Interviewer: The target is a cupin domain protein from Shimwellia: MKRPDYIKHWHVLEGPDNAGYPGSDEKFAISTPVARHVGLRRLGVSHIRLPPGRRTSYPYAQSSDELYIYVLEGYPQVWVNGSLHELSPGDSVGFVPGTGLCHTFLNNTAEDVRFLVVEEPPHPDNRTYFPLNPGYAATRHDRWIDHPPQFFGAHDGKPDQLKKPRR

The starting binder is a nanobody: QVQLVESGGGLVQAGDSLRLSCAASGRHFVVKQLGWFRQAPGKERERVASIDLGDEPKDYADSVKGRFTISRDNAKRTLYLQMNTLKPEDTAVYYCAALYSLFMFYWGQGTQVTVSS

Co-folded model of the target and the binder:
Amino acid sequence: MKRPDYIKHWHVLEGPDNAGYPGSDEKFAISTPVARHVGLRRLGVSHIRLPPGRRTSYPYAQSSDELYIYVLEGYPQVWVNGSLHELSPGDSVGFVPGTGLCHTFLNNTAEDVRFLVVEEPPHPDNRTYFPLNPGYAATRHDRWIDHPPQFFGAHDGKPDQLKKPRR
Amino acid sequence: QVQLVESGGGLVQAGDSLRLSCAASGRHFVVKQLGWFRQAPGKERERVASIDLGDEPKDYADSVKGRFTISRDNAKRTLYLQMNTLKPEDTAVYYCAALYSLFMFYWGQGTQVTVSS
Repeated sequence: MKRPDYIKHWHVLEGPDNAGYPGSDEKFAISTPVARHVGLRRLGVSHIRLPPGRRTSYPYAQSSDELYIYVLEGYPQVWVNGSLHELSPGDSVGFVPGTGLCHTFLNNTAEDVRFLVVEEPPHPDNRTYFPLNPGYAATRHDRWIDHPPQFFGAHDGKPDQLKKPRR
Repeated sequence: QVQLVESGGGLVQAGDSLRLSCAASGRHFVVKQLGWFRQAPGKERERVASIDLGDEPKDYADSVKGRFTISRDNAKRTLYLQMNTLKPEDTAVYYCAALYSLFMFYWGQGTQVTVSS
């Protein structure tokens, strides 16, 4: 039975598994901009499905736009400045812009992870910092040069499936 | 379903012009950047031109500066690439790309541009 257009299930809206960065064949998450599908322009709300062995992005920080991520299903890790933190359904993470804390989310489990992502509309003055992907960062005009100093742990932000086969 | 659909490719002669279009299917995107990329046989996909929020700044690969112009129509949610003075070296599949949440690129299917001598 068809419901009103303002009531949608993420599964019906989900698009193809085709996200990635130029010059890389790495696969990432499947993002569905659920708020946009019902016509919202100011609230950025997305459903993200993260298959096993993937991460949500290259590790990054931003200067101006707020980001909030809520775990709906699964047991991901959040990577922050080289350290991993285990998450479970109901956990959430907010990234205050301007701090320089670089982040990504990893799925090292055998099952899908799902998130709700809430973010601001993009600000024109937002700047980005990609500490572990300098080749990609060099292609961008919005580099954040004067970010606060950061200290990194040893973890490289890659899920186990992407690492070389050695210990 | 959210898709990017390219059109306007084809076979042309050196010196000709083409205009590529990229339409977003579905309602409203939150996009951080839009761009055109191209991939010639046996080569890596390369950025051709990009445009951030609003109409500025625009950025171009050195090989196309002065010949190609990127623009967009926000009301129609359409990105354009005007390609003038085409050369055989411009032969490639041209892809529309959008930078969405979490700084991820989402790609169209591509449109073939072939420039004969």

How does it sit?

Designer: Its CDR3 loop lies across the target, with L102 against target I48, T56 and L67, and F103 against target Y60, Q62 and T128. In CDR1, K32 forms a salt bridge with target D65. Numbering is sequential along each chain, without an antibody scheme. Every structure and outcome here is computed, with no assay behind it.

Interviewer: Does affinity improve with R to K at position 27, V to L at 30, L to H at 99 and L to F at 102?

Designer: No, predicted affinity drops. The original V30 and L102 both rest against the target, but the mutant has no reliable pose, so contacts cannot identify a culprit. The starting design remains the incumbent, our best so far.

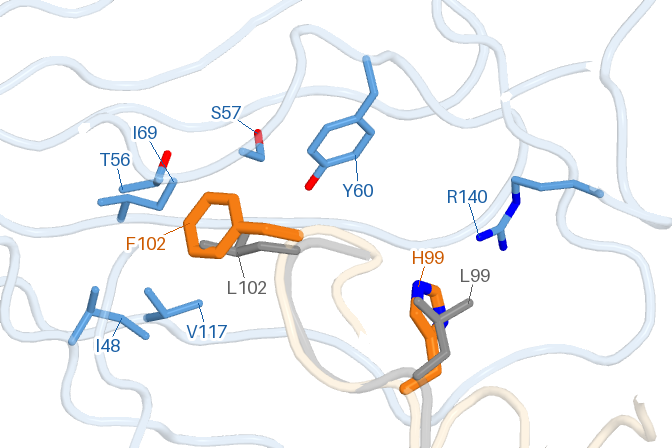
L to F at 102 and L to H at 99 near target I48, T56 and R140, with old side chains gray, new ones orange and target residues blue. Throughout, dashed lines are the polar contacts of just the one model drawn; the discussion ignores those that don't recur across predictions.

Interviewer: How would M to V at position 104 change the interaction?

Designer: It would strengthen it, by prediction. Methionine touches target A19 and T56; valine keeps A19 and trades T56 for G20, Y21, F28 and S57. A compact, branched side chain seems to fit this loop better. The mutant becomes the incumbent.

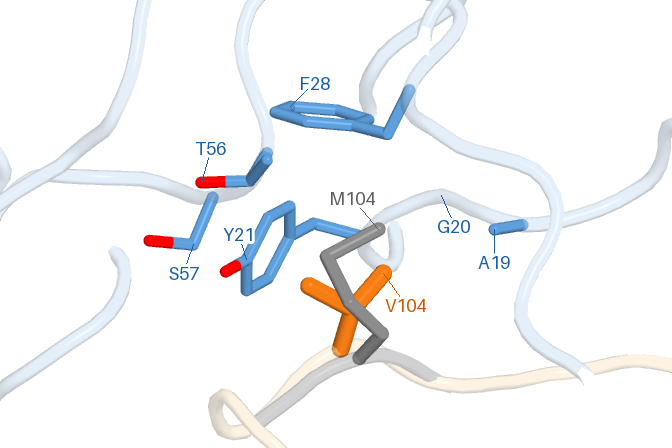
M to V at 104 beside target A19, Y21 and F28.

Interviewer: If we swap in L to F at position 99, L to A at 102, V to G at 104 and Y to D at 106, does it hold on differently?

Designer: Yes, it is predicted to lose hold badly, and no dependable pose emerges. Binder positions 102, 104 and 106 all give up hydrophobic surface that meets the target, a plausible shared cause.

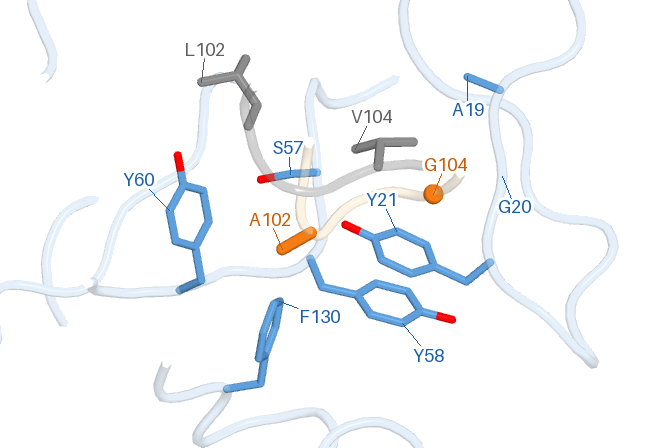
L to A at 102 and V to G at 104, laid onto the incumbent's pose near target Y21 and Y60.

Interviewer: Is binding worse or better with K to R at position 32?

Designer: Most likely neither. The incumbent's lysine pairs with target E119. Arginine also reaches target D65, but the extra salt bridge brings no clear predicted benefit, so lysine stays.

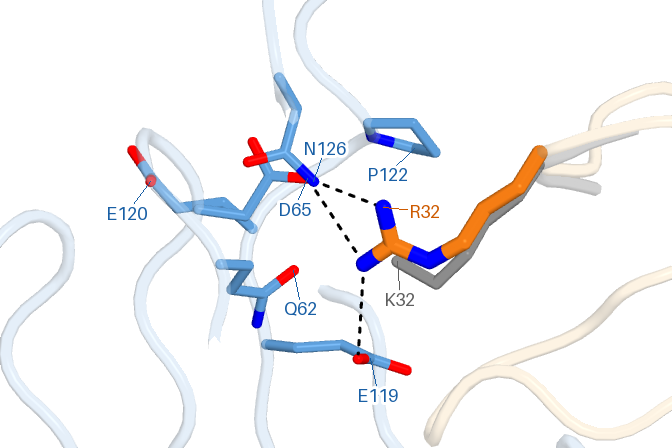
K to R at 32 near target D65 and E119.

Interviewer: Does affinity improve with F to S at position 29, Y to H at 100 and L to F at 102?

Designer: Yes, predicted affinity improves, and all three carry forward. S29 only grazes the target, and H100 loses tyrosine's contact with target P33. F102 reaches beyond leucine to target I69, F105 and V117. Filling that hydrophobic pocket may help, although the same mutation appears in the earlier mutant that fares worse.

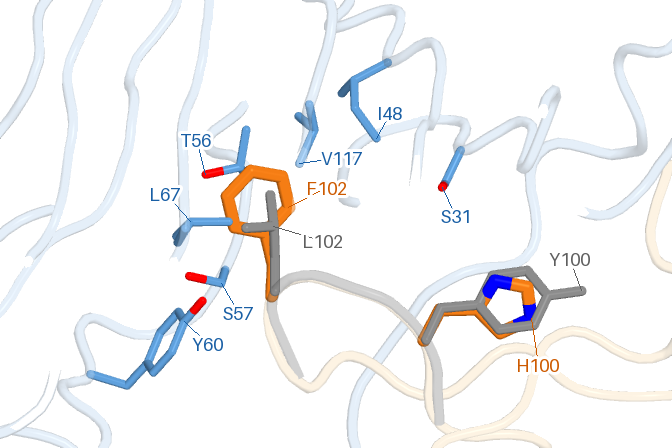
L to F at 102 and Y to H at 100 near target S31, I48 and V117.

Interviewer: How would K to N at position 32 change the interaction?

Designer: It is expected to weaken it. Asparagine hydrogen-bonds to target R36 but gives up the salt bridge to target E119 and the contact with P122. This acidic patch seems to prefer a long, positive side chain.

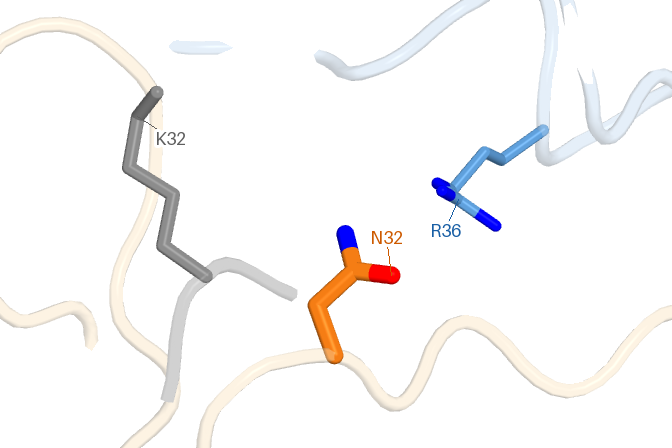
K to N at 32 near target R36, with the old binder laid onto the new pose.

Interviewer: With Y to T at position 106, does it hold on differently?

Designer: Not really; the predicted hold is much as before. Tyrosine's hydrogen bonds to the backbone of target A29 and S31 go, while threonine lies against target N18 and A19. New contacts from binder Q1 may compensate. The incumbent keeps tyrosine.

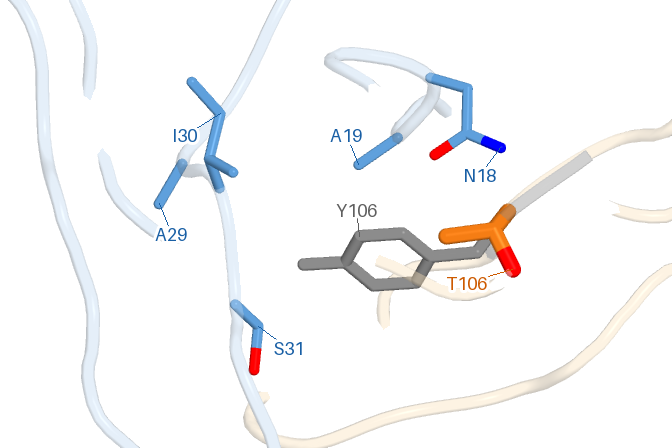
Y to T at 106 near target N18, A19 and S31.

Interviewer: Is binding worse or better with F to H at position 103?

Designer: Better, the prediction says. Histidine keeps the ring contacts with target Y60 and T128 and adds hydrogen bonds to target Q62 and R140. Its ring nitrogens probably suit these polar neighbors, which phenylalanine cannot satisfy. This is the new incumbent.

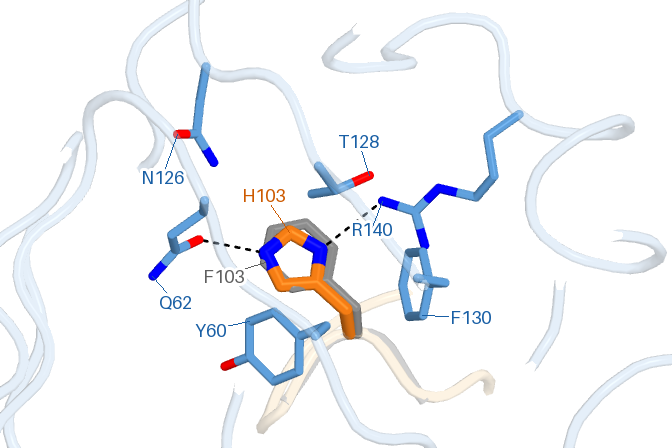
F to H at 103 among target Y60, Q62 and R140.

Interviewer: Does affinity improve with S to L at position 50, L to I at 99 and F to W at 102?

Designer: No, predicted affinity drops sharply. Binder positions 50 and 99 hardly engage the target before or after, and tryptophan keeps most of phenylalanine's neighbors, losing target Y60. Crowding is possible, but the contacts don't explain so large a fall.

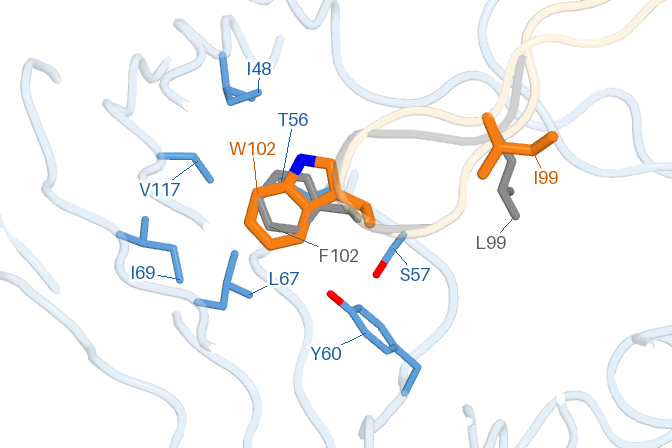
F to W at 102 and L to I at 99 near target I48, Y60 and I69.

Interviewer: How would V to Y at position 30, K to R at 32, D to V at 52 and G to V at 54 change the interaction?

Designer: They are predicted to strengthen it, and all carry forward. Where V30 touches target G44 and E119, tyrosine extends to R36, R41 and E120 through P122, adding hydrogen bonds to the target backbone. The CDR2 valines make new contacts with target H141 and P124, and R32 pairs with target D65 in place of E119. The added surface probably helps, though no single mutation can claim the gain.

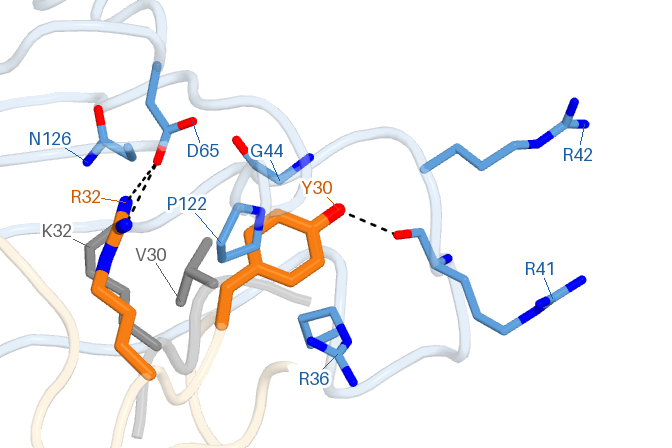
V to Y at 30 and K to R at 32 near target R41, D65 and P122.

Interviewer: If we swap in H to A at position 28, Y to F at 30, H to G at 100 and S to L at 101, does it hold on differently?

Designer: Yes, it holds on better in the model and becomes the incumbent. F30 loses tyrosine's hydrogen bonds but stays in the site, adding target R42 and L43. The backbone of A28 bonds to target R36. G100 has no steady contact, and L101 gives up a hydrogen bond to target S31, which binder Q1 now engages. The credit belongs to the set.

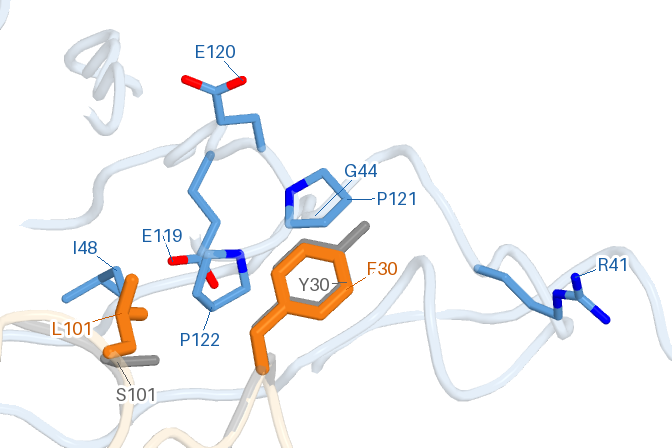
Y to F at 30 and S to L at 101 near target R41, I48 and E119.

Interviewer: Is binding worse or better with A to S at position 28?

Designer: Neither, most likely. The backbone bond to target R36 goes, and serine merely brushes that residue and target P33. The bond seems to matter little, and alanine stays.

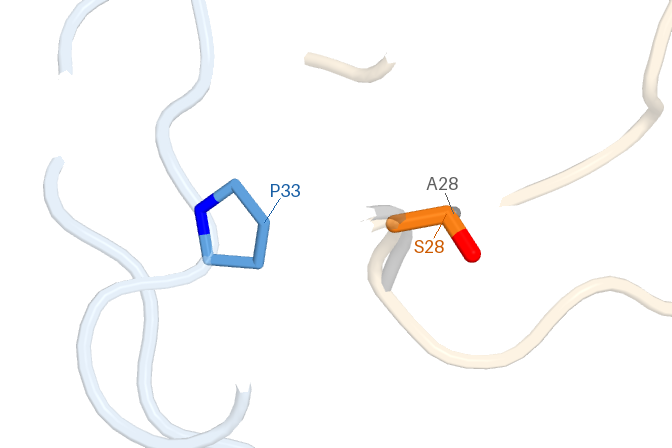
A to S at 28 near target P33.

Interviewer: Does affinity improve with R to Y at position 27, A to E at 28, V to S at 52 and L to W at 99?

Designer: No, predicted affinity falls steeply. Binder position 27 loses target R36 and H37, position 28 its backbone bond, and position 52 target H141, while W99 gains little. F30 also slips from target R41 and R42. These losses may add up.

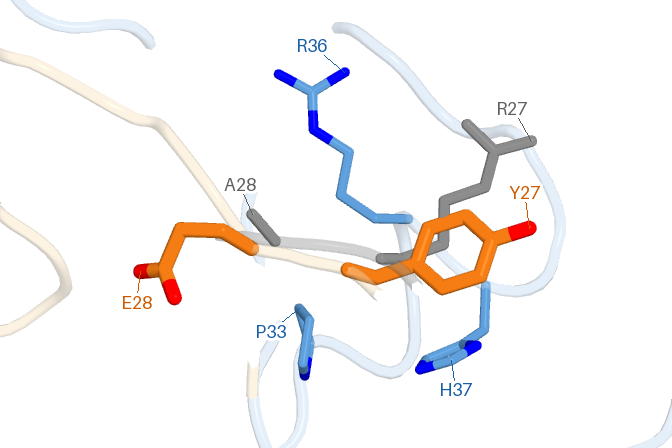
R to Y at 27 and A to E at 28 near target R36 and H37.

Interviewer: How would R to K at position 27, F to W at 30, V to I at 104 and F to S at 105 change the interaction?

Designer: They would weaken it greatly, by prediction. The pose shifts, and W30 lands on target A19, away from phenylalanine's site. K27 leaves target R36 and H37, I104 loses target A19 and F28, and S105 loses target P22. Several anchors change together, so blame is shared.

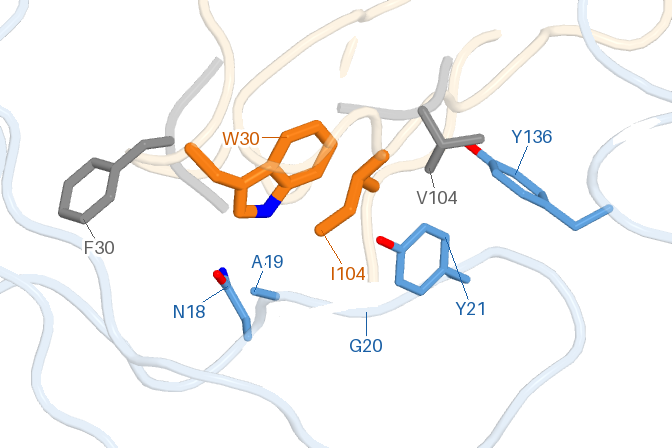
F to W at 30 and V to I at 104 near target A19 and Y21, with the old binder laid onto the new pose.

Interviewer: With S to D at position 29, V to G at 52, V to G at 104 and F to N at 105, does it hold on differently?

Designer: Yes, its predicted hold is far poorer, with no trustworthy pose. The incumbent's V104 and F105 cover the target loop from A19 to P22, and V52 meets target H141. Removing those hydrophobic side chains plausibly costs support.

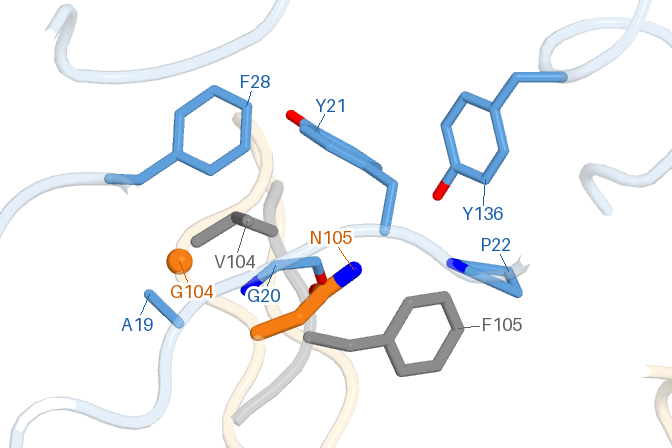
F to N at 105 and V to G at 104, laid onto the incumbent's pose near target Y21, P22 and Y136.

Interviewer: Is binding worse or better with R to N at position 27, S to G at 29 and F to Y at 30?

Designer: Most likely neither, so the incumbent stands. N27 keeps arginine's neighbors and hydrogen-bonds to target H37, G29 stays peripheral, and Y30 occupies much the same site as phenylalanine. Either ring appears acceptable there.

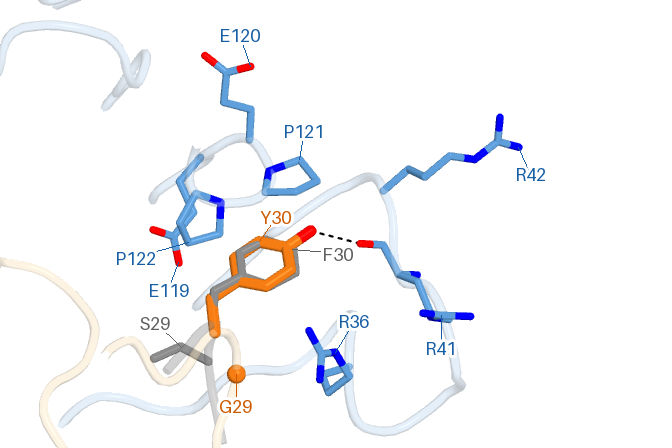
F to Y at 30 and S to G at 29 near target R36, R41 and P122.

Interviewer: Does affinity improve with S to T at position 29, R to H at 32, L to F at 99 and H to Y at 103?

Designer: No, predicted affinity drops a long way. T29 and F99 gain contacts, but H32 loses the salt bridges to target D65 and E119, and Y103 trades a hydrogen bond to target R140 for one to N126. The lost charge is a reasonable suspect, given the result with asparagine at 32.

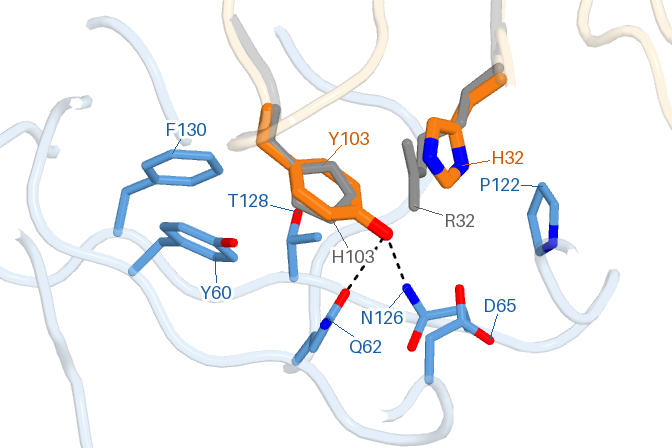
H to Y at 103 and R to H at 32 near target Q62, D65 and N126.

Interviewer: Which design is best overall?

Designer: The incumbent, with a confident modelled interface and far better predicted binding than the start: QVQLVESGGGLVQAGDSLRLSCAASGRASFVRQLGWFRQAPGKERERVASIVLVDEPKDYADSVKGRFTISRDNAKRTLYLQMNTLKPEDTAVYYCAALGLFHVFYWGQGTQVTVSS

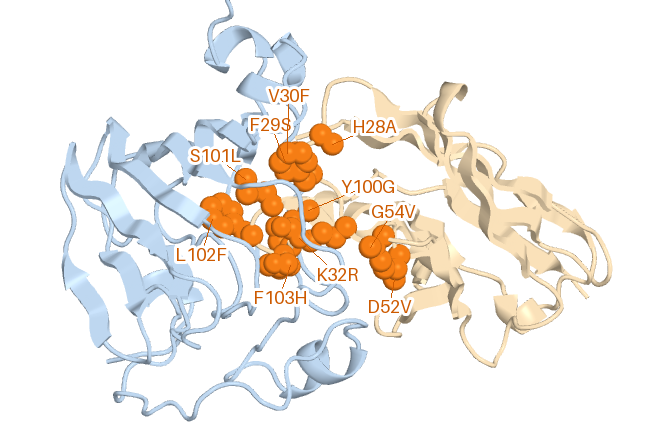
The final complex, with the target pale blue, the binder pale orange and side chains that differ from the start as orange spheres.

Interviewer: What does this target want from a binder?

Designer: The predictions favor a compact valine at binder position 104 against target A19 to Y21, histidine at 103 to bond with target Q62 and R140, and lysine or arginine at 32 facing target D65 and E119. Single mutations support those choices.

Combined mutations suggest phenylalanine at 102 for the hydrophobic pocket, phenylalanine or tyrosine at 30, valines at 52 and 54, and keeping F105 against target P22 and Y136. Positions 28 and 106 tolerate some change. The predictions argue against removing the charge at 32 and, less directly, against stripping hydrophobic side chains from 102, 104 and 105 or placing tryptophan at 30 or 102.